# Editing an antibody Fv against a bacterial protein-glutamate O-methyltransferase

The target is a bacterial protein-glutamate O-methyltransferase: MISAVRMFSNNFTSAQNQQRQDMINQRYNEIYSHELAHQRAGGSLAGGIVIERDANGIPVGGHVPIKMPALDKNNPDKTIKDANTVISSAMAPSDPSDQDYKVANQARSIKSQAEAYKNTHPEVGQKLDVRG

The starting Fv, numbered sequentially along its heavy (H:) and light (L:) chains, is: VH: EVQLQESGPSLVKPSQTLSLTCSVTGDSESSRRVSWIRKFPGNKLEYMGYITYKGFTRYHPSLKSRISITRDTSKNQYYLQLNSVTTEDTATYYCASKGLAVWGAGTTVTVSS VL: DIVLTQSPATLSVTPGDSVSLSCRASQSIVFNLHWYQQKSHESPRLLIKYAKTLVSGIPSRFSGSGSGTDFTLSINSVETEDFGMYFCQQSLQAPVTFGGGTKLEIK

This is the structural model for those sequences.
Amino acid sequence: MISAVRMFSNNFTSAQNQQRQDMINQRYNEIYSHELAHQRAGGSLAGGIVIERDANGIPVGGHVPIKMPALDKNNPDKTIKDANTVISSAMAPSDPSDQDYKVANQARSIKSQAEAYKNTHPEVGQKLDVRG
Amino acid sequence: EVQLQESGPSLVKPSQTLSLTCSVTGDSESSRRVSWIRKFPGNKLEYMGYITYKGFTRYHPSLKSRISITRDTSKNQYYLQLNSVTTEDTATYYCASKGLAVWGAGTTVTVSS
Amino acid sequence: DIVLTQSPATLSVTPGDSVSLSCRASQSIVFNLHWYQQKSHESPRLLIKYAKTLVSGIPSRFSGSGSGTDFTLSINSVETEDFGMYFCQQSLQAPVTFGGGTKLEIK
């Protein structure tokens, strides 16, 4: 019988197991809270929260997919609005990551493109002349 | 052991610039993000902003035109500069790290003519 | 900004009493609420993180509960060393905000 080897190789004390679980729960809470801030601010542009886990199931990261707008020359105001939403989403957490800053900067660039397009292309619709 | 210590003047005149230093000792996690918080005489706490180990800053919107947070990584020191102060900036100023789990002792700054 | 409203503003008790301090958020912060104690001439001390998790080294007479918008810090059998200010703080969204505080004082 090799029961002592099995006991020693596979088990921690009850206190050690609780400490490990508390660390896992803390990691989960930190990750989830960060991603929740992105999701809430991203509104309809944001997807579901994804928790990234290692091979042991321990949370190691997370993300929220966000729909980055492209310049819509037929509706540049919507591009500006959606870009502002992406900026707000990326910067919503109290502790934005380096990637979050990159996403915000991408959205700022798209916003600038849409604003520049508006400046060189006056309003559509209200300026159409209808003969009749 | 992470320790933070604020230093700077205790009295500043209105319209001047308030300059404070936070000295940090401890591991690299304590320097990933250093925040500045202040407590007004009525016990109201205000989160002022932070700087990260990569130099990214974020400031409370109400302070954005007047505040600067900088660092010197070789000295592990972090600096708060608040321009154009008024008596309403009288407060105890703290720096903090590790997600506000660790705070400095605080330094009281009075803005008075 | 997410506004945190603490009540009561002042709570006068005798050592040995059990007390509850309230923090209400203006919108859901799920479990992203943290509790601090600040005694006279000291810096804030983190007691409870994520609504319910007791920080290592904090006496077990402190506990936290709640989620969403309504949160409670409970002190079972107040000790003389517990008198001081208590603040809640949310970490879900920027800017980080604090409650106005509850003063726990001796009756």

Every structure and binding outcome here comes from computation rather than experiment.

## 1. L:Ser91, L:Leu92 and L:Ala94

This mutant changes L:serine 91 to lysine, L:leucine 92 to glutamate and L:alanine 94 to threonine. It is expected to be a far weaker binder than the starting design, which remains the baseline.

Originally, the L:Ser91 backbone hydrogen-bonds to target Ser94, L:Leu92 rests against target Ser33 and Ala37, and L:Ala94 shares a backbone hydrogen bond with target Ala92. The mutant cannot be placed reliably. Burying new charges in this stretch of CDR-L3 may be costly, but no single edit can be blamed.

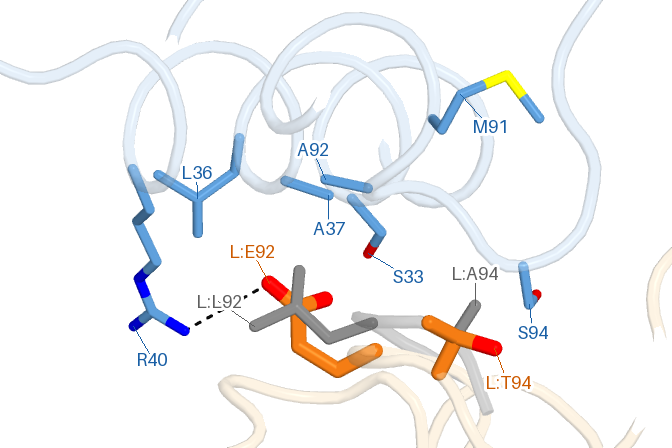
L:leucine 92 to glutamate and L:alanine 94 to threonine near target Ser33, Ala37 and Ala92, with old side chains gray, new ones orange and target residues blue. Here and below, any dashes link polar atoms that lie close in one sampled model; only those that persist from model to model count as bonds in the text.

## 2. H:Tyr50, L:Val30 and L:Phe31

Changing H:tyrosine 50 to leucine, L:valine 30 to tryptophan and L:phenylalanine 31 to threonine is predicted to weaken binding, so the baseline stays.

In CDR-H2, H:Tyr50 hydrogen-bonds to target Tyr101. In CDR-L1, L:Val30 grazes target Leu36 and L:Phe31 lies against target Asn29. Leucine lacks tyrosine's hydroxyl, tryptophan needs more room and threonine covers less surface. Any of these could matter, and the mutant's pose is too uncertain to say which.

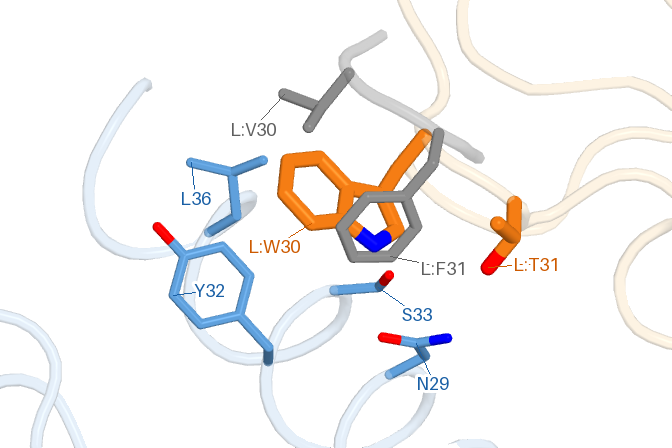
L:valine 30 to tryptophan and L:phenylalanine 31 to threonine beside target Asn29, Tyr32 and Leu36.

## 3. L:Lys49, L:Gln93 and L:Val96

The edits are L:lysine 49 to leucine, L:glutamine 93 to isoleucine and L:valine 96 to threonine. Together they are predicted to destabilize the complex severely, and none is kept.

Framework residue L:Lys49 has no consistent target contact, and L:Val96 only brushes target Ser94. L:Gln93, however, hydrogen-bonds to target Arg40, which an isoleucine side chain cannot do. That loss is a plausible cause, though there is no trustworthy pose to check it against.

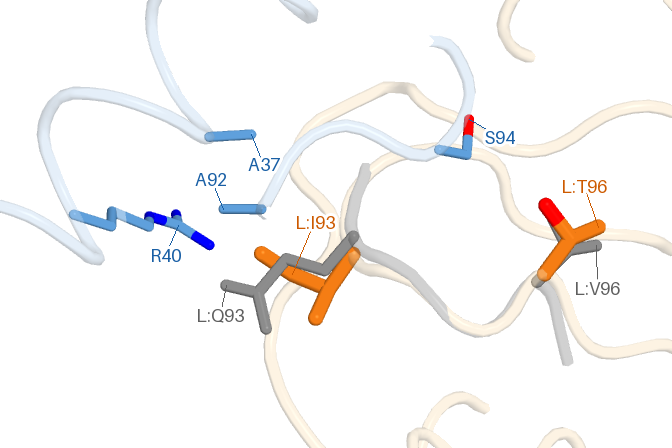
L:glutamine 93 to isoleucine and L:valine 96 to threonine near target Arg40 and Ser94.

## 4. H:Arg33, L:Ile29 and L:Lys49

With H:arginine 33 to serine, L:isoleucine 29 to valine and L:lysine 49 to threonine, the Fv is predicted to bind much more weakly. The baseline is unchanged.

Neither light-chain residue steadily touches the target, whereas H:Arg33 in CDR-H1 lies against target Asp95 and hydrogen-bonds to the target Pro96 backbone. Serine probably lacks the reach and charge to serve this acidic loop, but the mutant's placement is unresolved and the other edits could act indirectly.

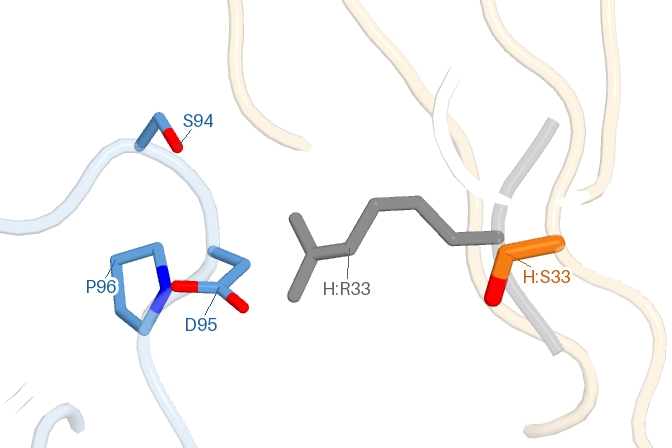
H:arginine 33 to serine, overlaid on the earlier design's pose, with target Ser94, Asp95 and Pro96.

## 5. L:Leu92

On its own, L:leucine 92 to phenylalanine is predicted to strengthen binding, and this mutant becomes the baseline.

Leucine contacts target Ser33 and Ala37. Phenylalanine keeps both and also reaches target Leu36 and Arg40 along the same helix. The broad ring probably covers more of the nonpolar surface around the small serine and alanine side chains.

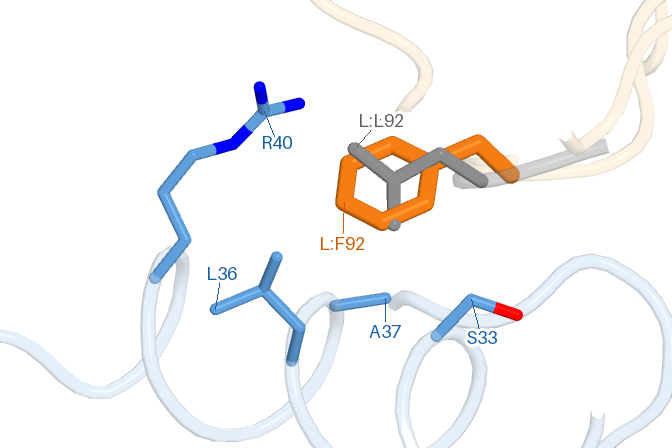
L:leucine 92 to phenylalanine against target Ser33, Leu36, Ala37 and Arg40.

## 6. H:Phe56

Next comes H:phenylalanine 56 to tyrosine. The edit is predicted to be helpful and is carried forward.

This CDR-H2 ring already sits against target Tyr101, and as tyrosine it meets target Asp98 too. The added hydroxyl may suit the polar surroundings of the aspartate while preserving the aromatic contact, although no new hydrogen bond is modelled.

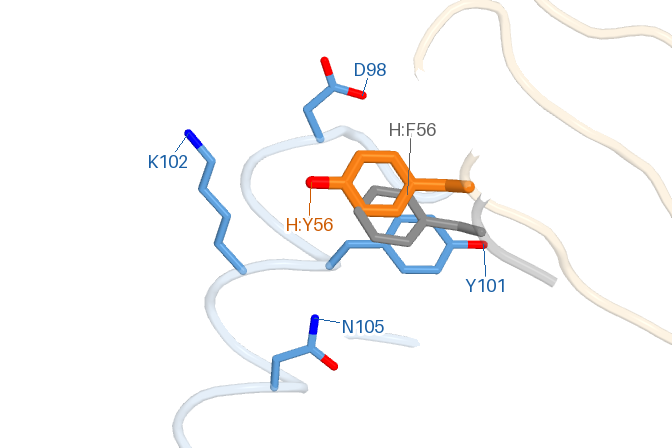
H:phenylalanine 56 to tyrosine beside target Asp98 and Tyr101.

## 7. L:Phe31, L:Ser91 and L:Val96

Combining L:phenylalanine 31 to tyrosine, L:serine 91 to alanine and L:valine 96 to leucine is predicted to be very harmful, so all three are dropped.

L:Tyr31 gains hydrogen bonds to target Asn29 and, through its backbone, target Ser33, while H:Arg33 gains one to the target Ser94 backbone. But L:Ala91 loses the backbone bond to target Ser94, L:Asn32 loses its bond to target Ser33, and H:Tyr56 leaves target Asp98. L:Leu96 makes no lasting contact. The established interactions seem to be worth more than their replacements.

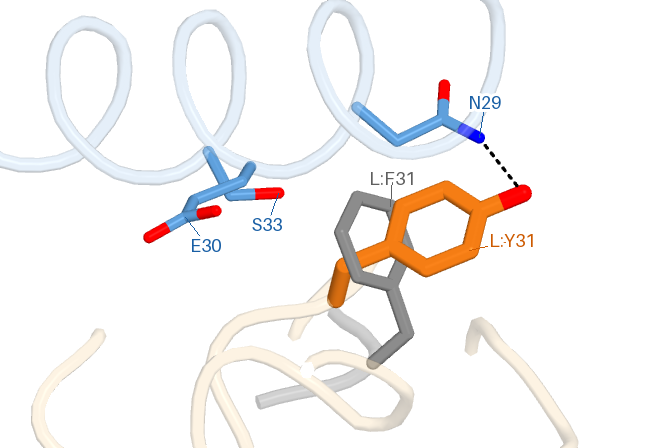
L:phenylalanine 31 to tyrosine near target Asn29, Glu30 and Ser33.

## 8. H:Tyr56, L:Phe31 and L:Ser91

This mutant carries H:tyrosine 56 to arginine, L:phenylalanine 31 to tyrosine and L:serine 91 to tyrosine. It is expected to be a much weaker binder, and the baseline holds.

No dependable pose emerges. Arginine removes the ring that meets target Asp98 and Tyr101, and L:Tyr91 may crowd the backbone's approach to target Ser94. L:Tyr31 also appears in mutant 7, but its own effect is not isolated in either.

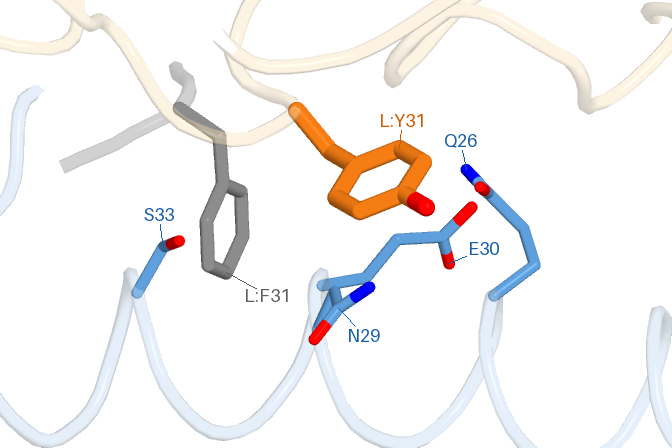
L:phenylalanine 31 to tyrosine with target Gln26, Asn29, Glu30 and Ser33.

## 9. H:Lys54, H:Arg58 and L:Phe31

Changing H:lysine 54 to leucine, H:arginine 58 to alanine and L:phenylalanine 31 to isoleucine is predicted to destabilize the complex. The edits are discarded.

H:Leu54 trades a salt bridge with target Asp98 for contact with target Asn105, and H:Ala58 loses arginine's hydrogen bonds to the target backbone at Met91 and Pro93. The pose shifts: H:Arg32 now pairs with target Asp98, H:Arg33 moves to target Met91, and H:Tyr50 loses its bond to target Tyr101. L:Ile31 adds contact with target Glu30 and a backbone bond to target Ser33, apparently too little to offset the heavy-chain losses.

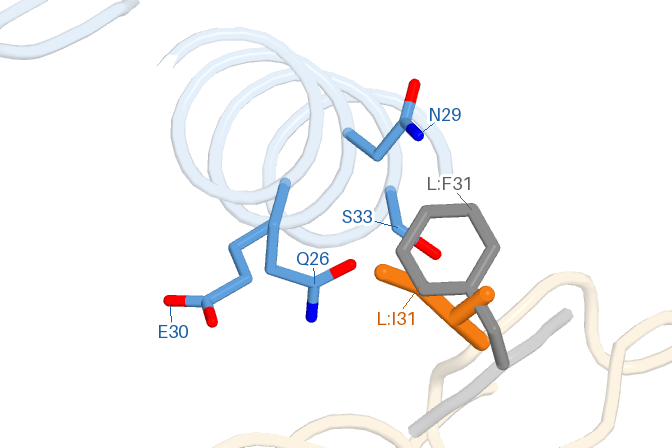
L:phenylalanine 31 to isoleucine beside target Asn29, Glu30 and Ser33.

## 10. L:Tyr50

The single edit L:tyrosine 50 to phenylalanine is predicted to be harmless but brings no clear gain, so the baseline keeps tyrosine.

Either ring at this CDR-L2 position lies against target Gln26 and Glu30, suggesting that the hydroxyl contributes little. L:Phe31 loses contact with target Ser33 at no evident cost.

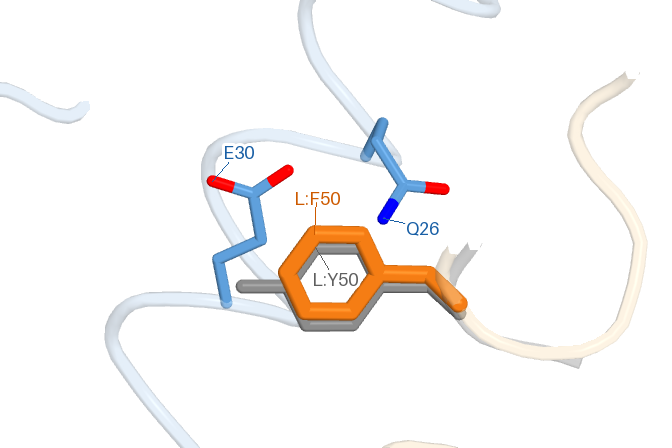
L:tyrosine 50 to phenylalanine against target Gln26 and Glu30.

## 11. H:Tyr53, H:Gly99 and L:Ser91

Here the edits are H:tyrosine 53 to histidine, H:glycine 99 to lysine and L:serine 91 to glycine. The mutant is predicted to bind more tightly and takes over as the baseline.

Where glycine has no steady contact, H:Lys99 reaches from CDR-H3 to form a salt bridge with target Glu30. L:Gly91 retains the backbone bond to target Ser94, and H:His53 gives up only a faint touch on target Asp98. The new charge pair is an appealing explanation, but it is not tested alone.

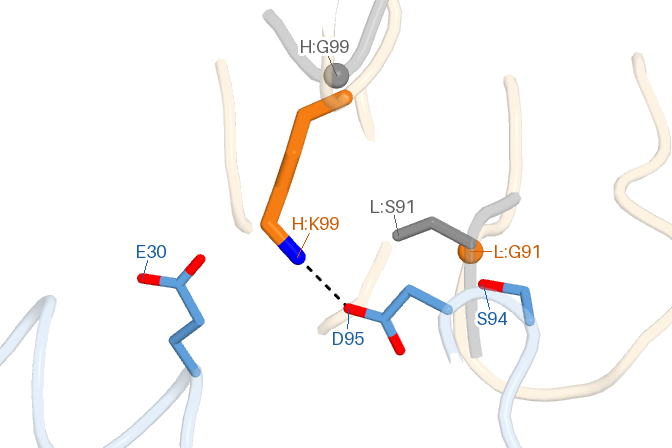
L:serine 91 to glycine and H:glycine 99 to lysine with target Glu30, Ser94 and Asp95.

## 12. L:Phe92

Changing L:phenylalanine 92 to isoleucine is predicted to weaken binding, so phenylalanine stays.

In this baseline the ring covers target Ser33, Leu36 and Ala37. Isoleucine keeps only the first, though it adds a backbone hydrogen bond with target Ser94. Together with mutant 5, this suggests that the ring's breadth matters beyond simple hydrophobicity.

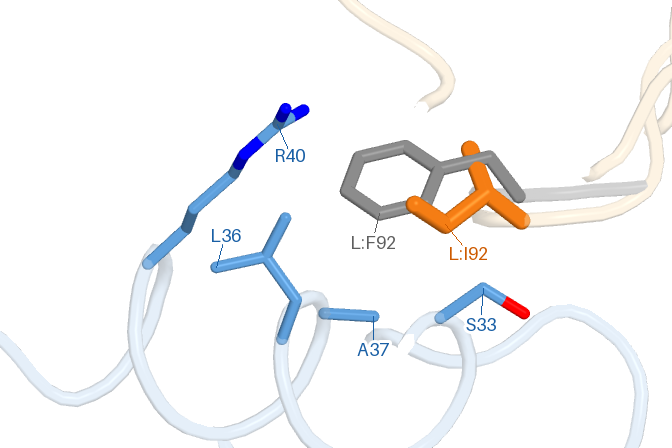
L:phenylalanine 92 to isoleucine near target Ser33, Leu36 and Ala37.

## 13. H:Arg58

With H:arginine 58 to asparagine, the Fv is expected to be a weaker binder, and the edit is not kept.

Arginine leans on target Met91 and hydrogen-bonds to the target backbone at Met91 and Pro93. Asparagine merely skims target Met91 and Tyr101. It can donate hydrogen bonds but is probably too short here, and added contact between H:Tyr50 and target Tyr101 does not compensate.

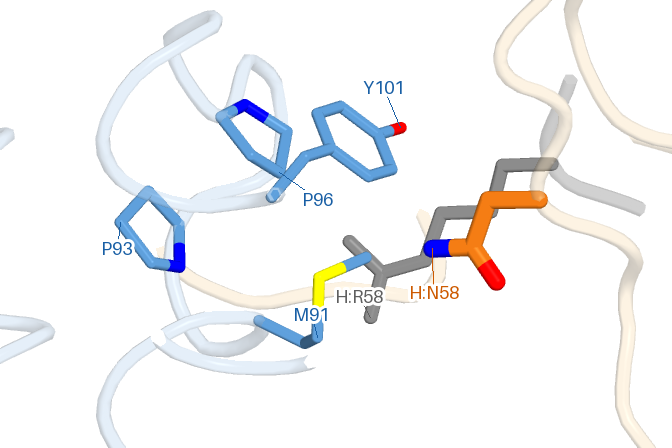
H:arginine 58 to asparagine near target Met91, Pro93 and Tyr101.

## 14. H:Thr57, L:Phe31 and L:Tyr50

Together, H:threonine 57 to leucine, L:phenylalanine 31 to lysine and L:tyrosine 50 to phenylalanine are predicted to stabilize the complex. All three join the baseline.

H:Leu57 makes a backbone hydrogen bond to target Tyr101, which threonine hardly reaches. L:Lys31 has less contact with target Asn29 than the ring it replaces, and L:Phe50 stays against target Gln26 and Glu30. Since L:Phe50 is neutral in mutant 10, the gain probably comes from the other edits, perhaps through the new bond or lysine's charge near target Glu30.

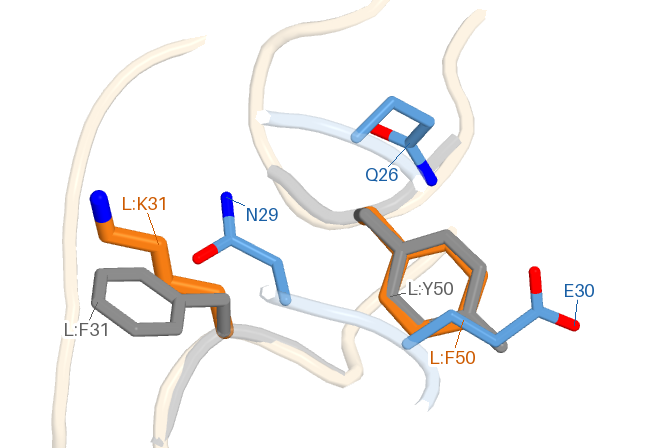
L:tyrosine 50 to phenylalanine and L:phenylalanine 31 to lysine beside target Gln26, Asn29 and Glu30.

## 15. H:Arg58

The edit H:arginine 58 to tyrosine is predicted to be harmful, leaving the baseline as it is.

Tyrosine loses the bonds to target Met91 and Pro93 and finds no stable contact of its own. With both small and large replacements falling short, the position seems to need arginine's flexible reach and its ability to donate hydrogen bonds to backbone carbonyls.

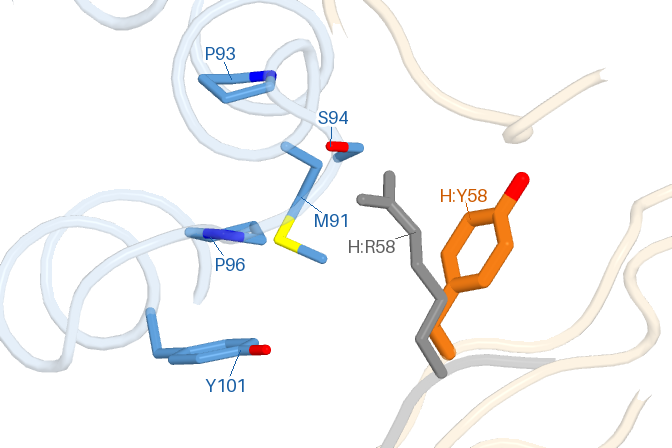
H:arginine 58 to tyrosine with target Met91, Pro93 and Tyr101.

## 16. H:Leu57

Changing H:leucine 57 to isoleucine is predicted to leave binding about the same, and leucine is retained.

The hydrogen bond to target Tyr101 survives, as is reasonable for a bond made by the binder's backbone. L:Lys49 picks up contact with target Gln26 without a clear benefit.

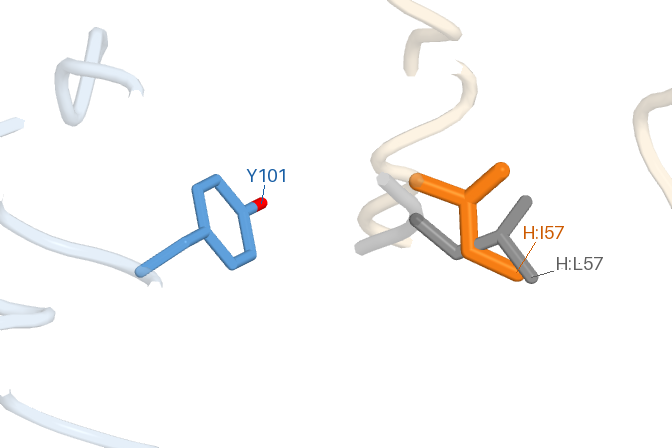
H:leucine 57 to isoleucine beside target Tyr101.

## The overall best design and what the target wants

Mutant 14 is the best design and is predicted to bind far more tightly than the start, with a confidently modelled interface. It carries H:His53, H:Tyr56, H:Leu57, H:Lys99, L:Lys31, L:Phe50, L:Gly91 and L:Phe92.

Its sequence is: VH: EVQLQESGPSLVKPSQTLSLTCSVTGDSESSRRVSWIRKFPGNKLEYMGYITHKGYLRYHPSLKSRISITRDTSKNQYYLQLNSVTTEDTATYYCASKKLAVWGAGTTVTVSS VL: DIVLTQSPATLSVTPGDSVSLSCRASQSIVKNLHWYQQKSHESPRLLIKFAKTLVSGIPSRFSGSGSGTDFTLSINSVETEDFGMYFCQQGFQAPVTFGGGTKLEIK

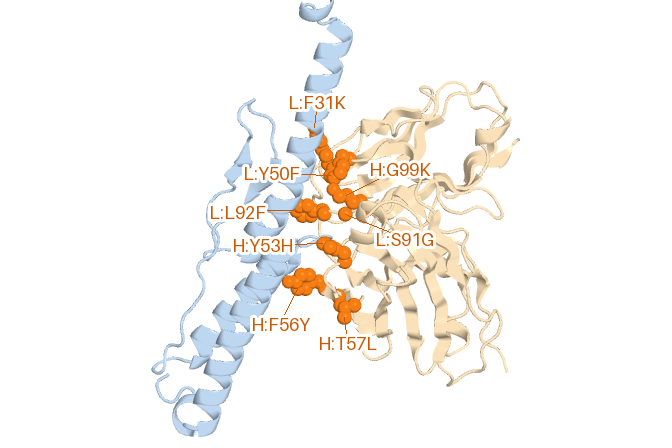
The whole final complex, with the target pale blue, the binder pale orange and side chains that differ from the start as orange spheres.

Along the target helix from Gln26 to Arg40, the predictions favor aromatic cover: L:Phe92 over target Ser33, Leu36 and Ala37, and either phenylalanine or tyrosine at L:50. Polar partners accompany these rings, with L:Asn32 bonding to target Ser33, L:Thr53 to target Gln26 and H:Lys99 to target Glu30.

Around the target loop from Pro93 to Pro96 and its flanking helices, they favor long, positive side chains: H:Arg58 for the target backbone, H:Arg33 beside target Asp95 and H:Lys54 for target Asp98. Only H:Arg58 among these is tested alone. H:Tyr50 and H:Tyr56 engage target Tyr101, as does the backbone of either leucine or isoleucine at H:57. The backbones of L:Gly91 and L:Ala94 hold target Ser94 and Ala92.

The predictions argue against replacing H:Arg58 or putting leucine or isoleucine at L:92. More tentatively, because those edits come in groups, they disfavor bulk or charge at L:91, removing the positive residues facing the target's aspartates, and giving up the hydrogen-bonding side chains at H:50 and L:93.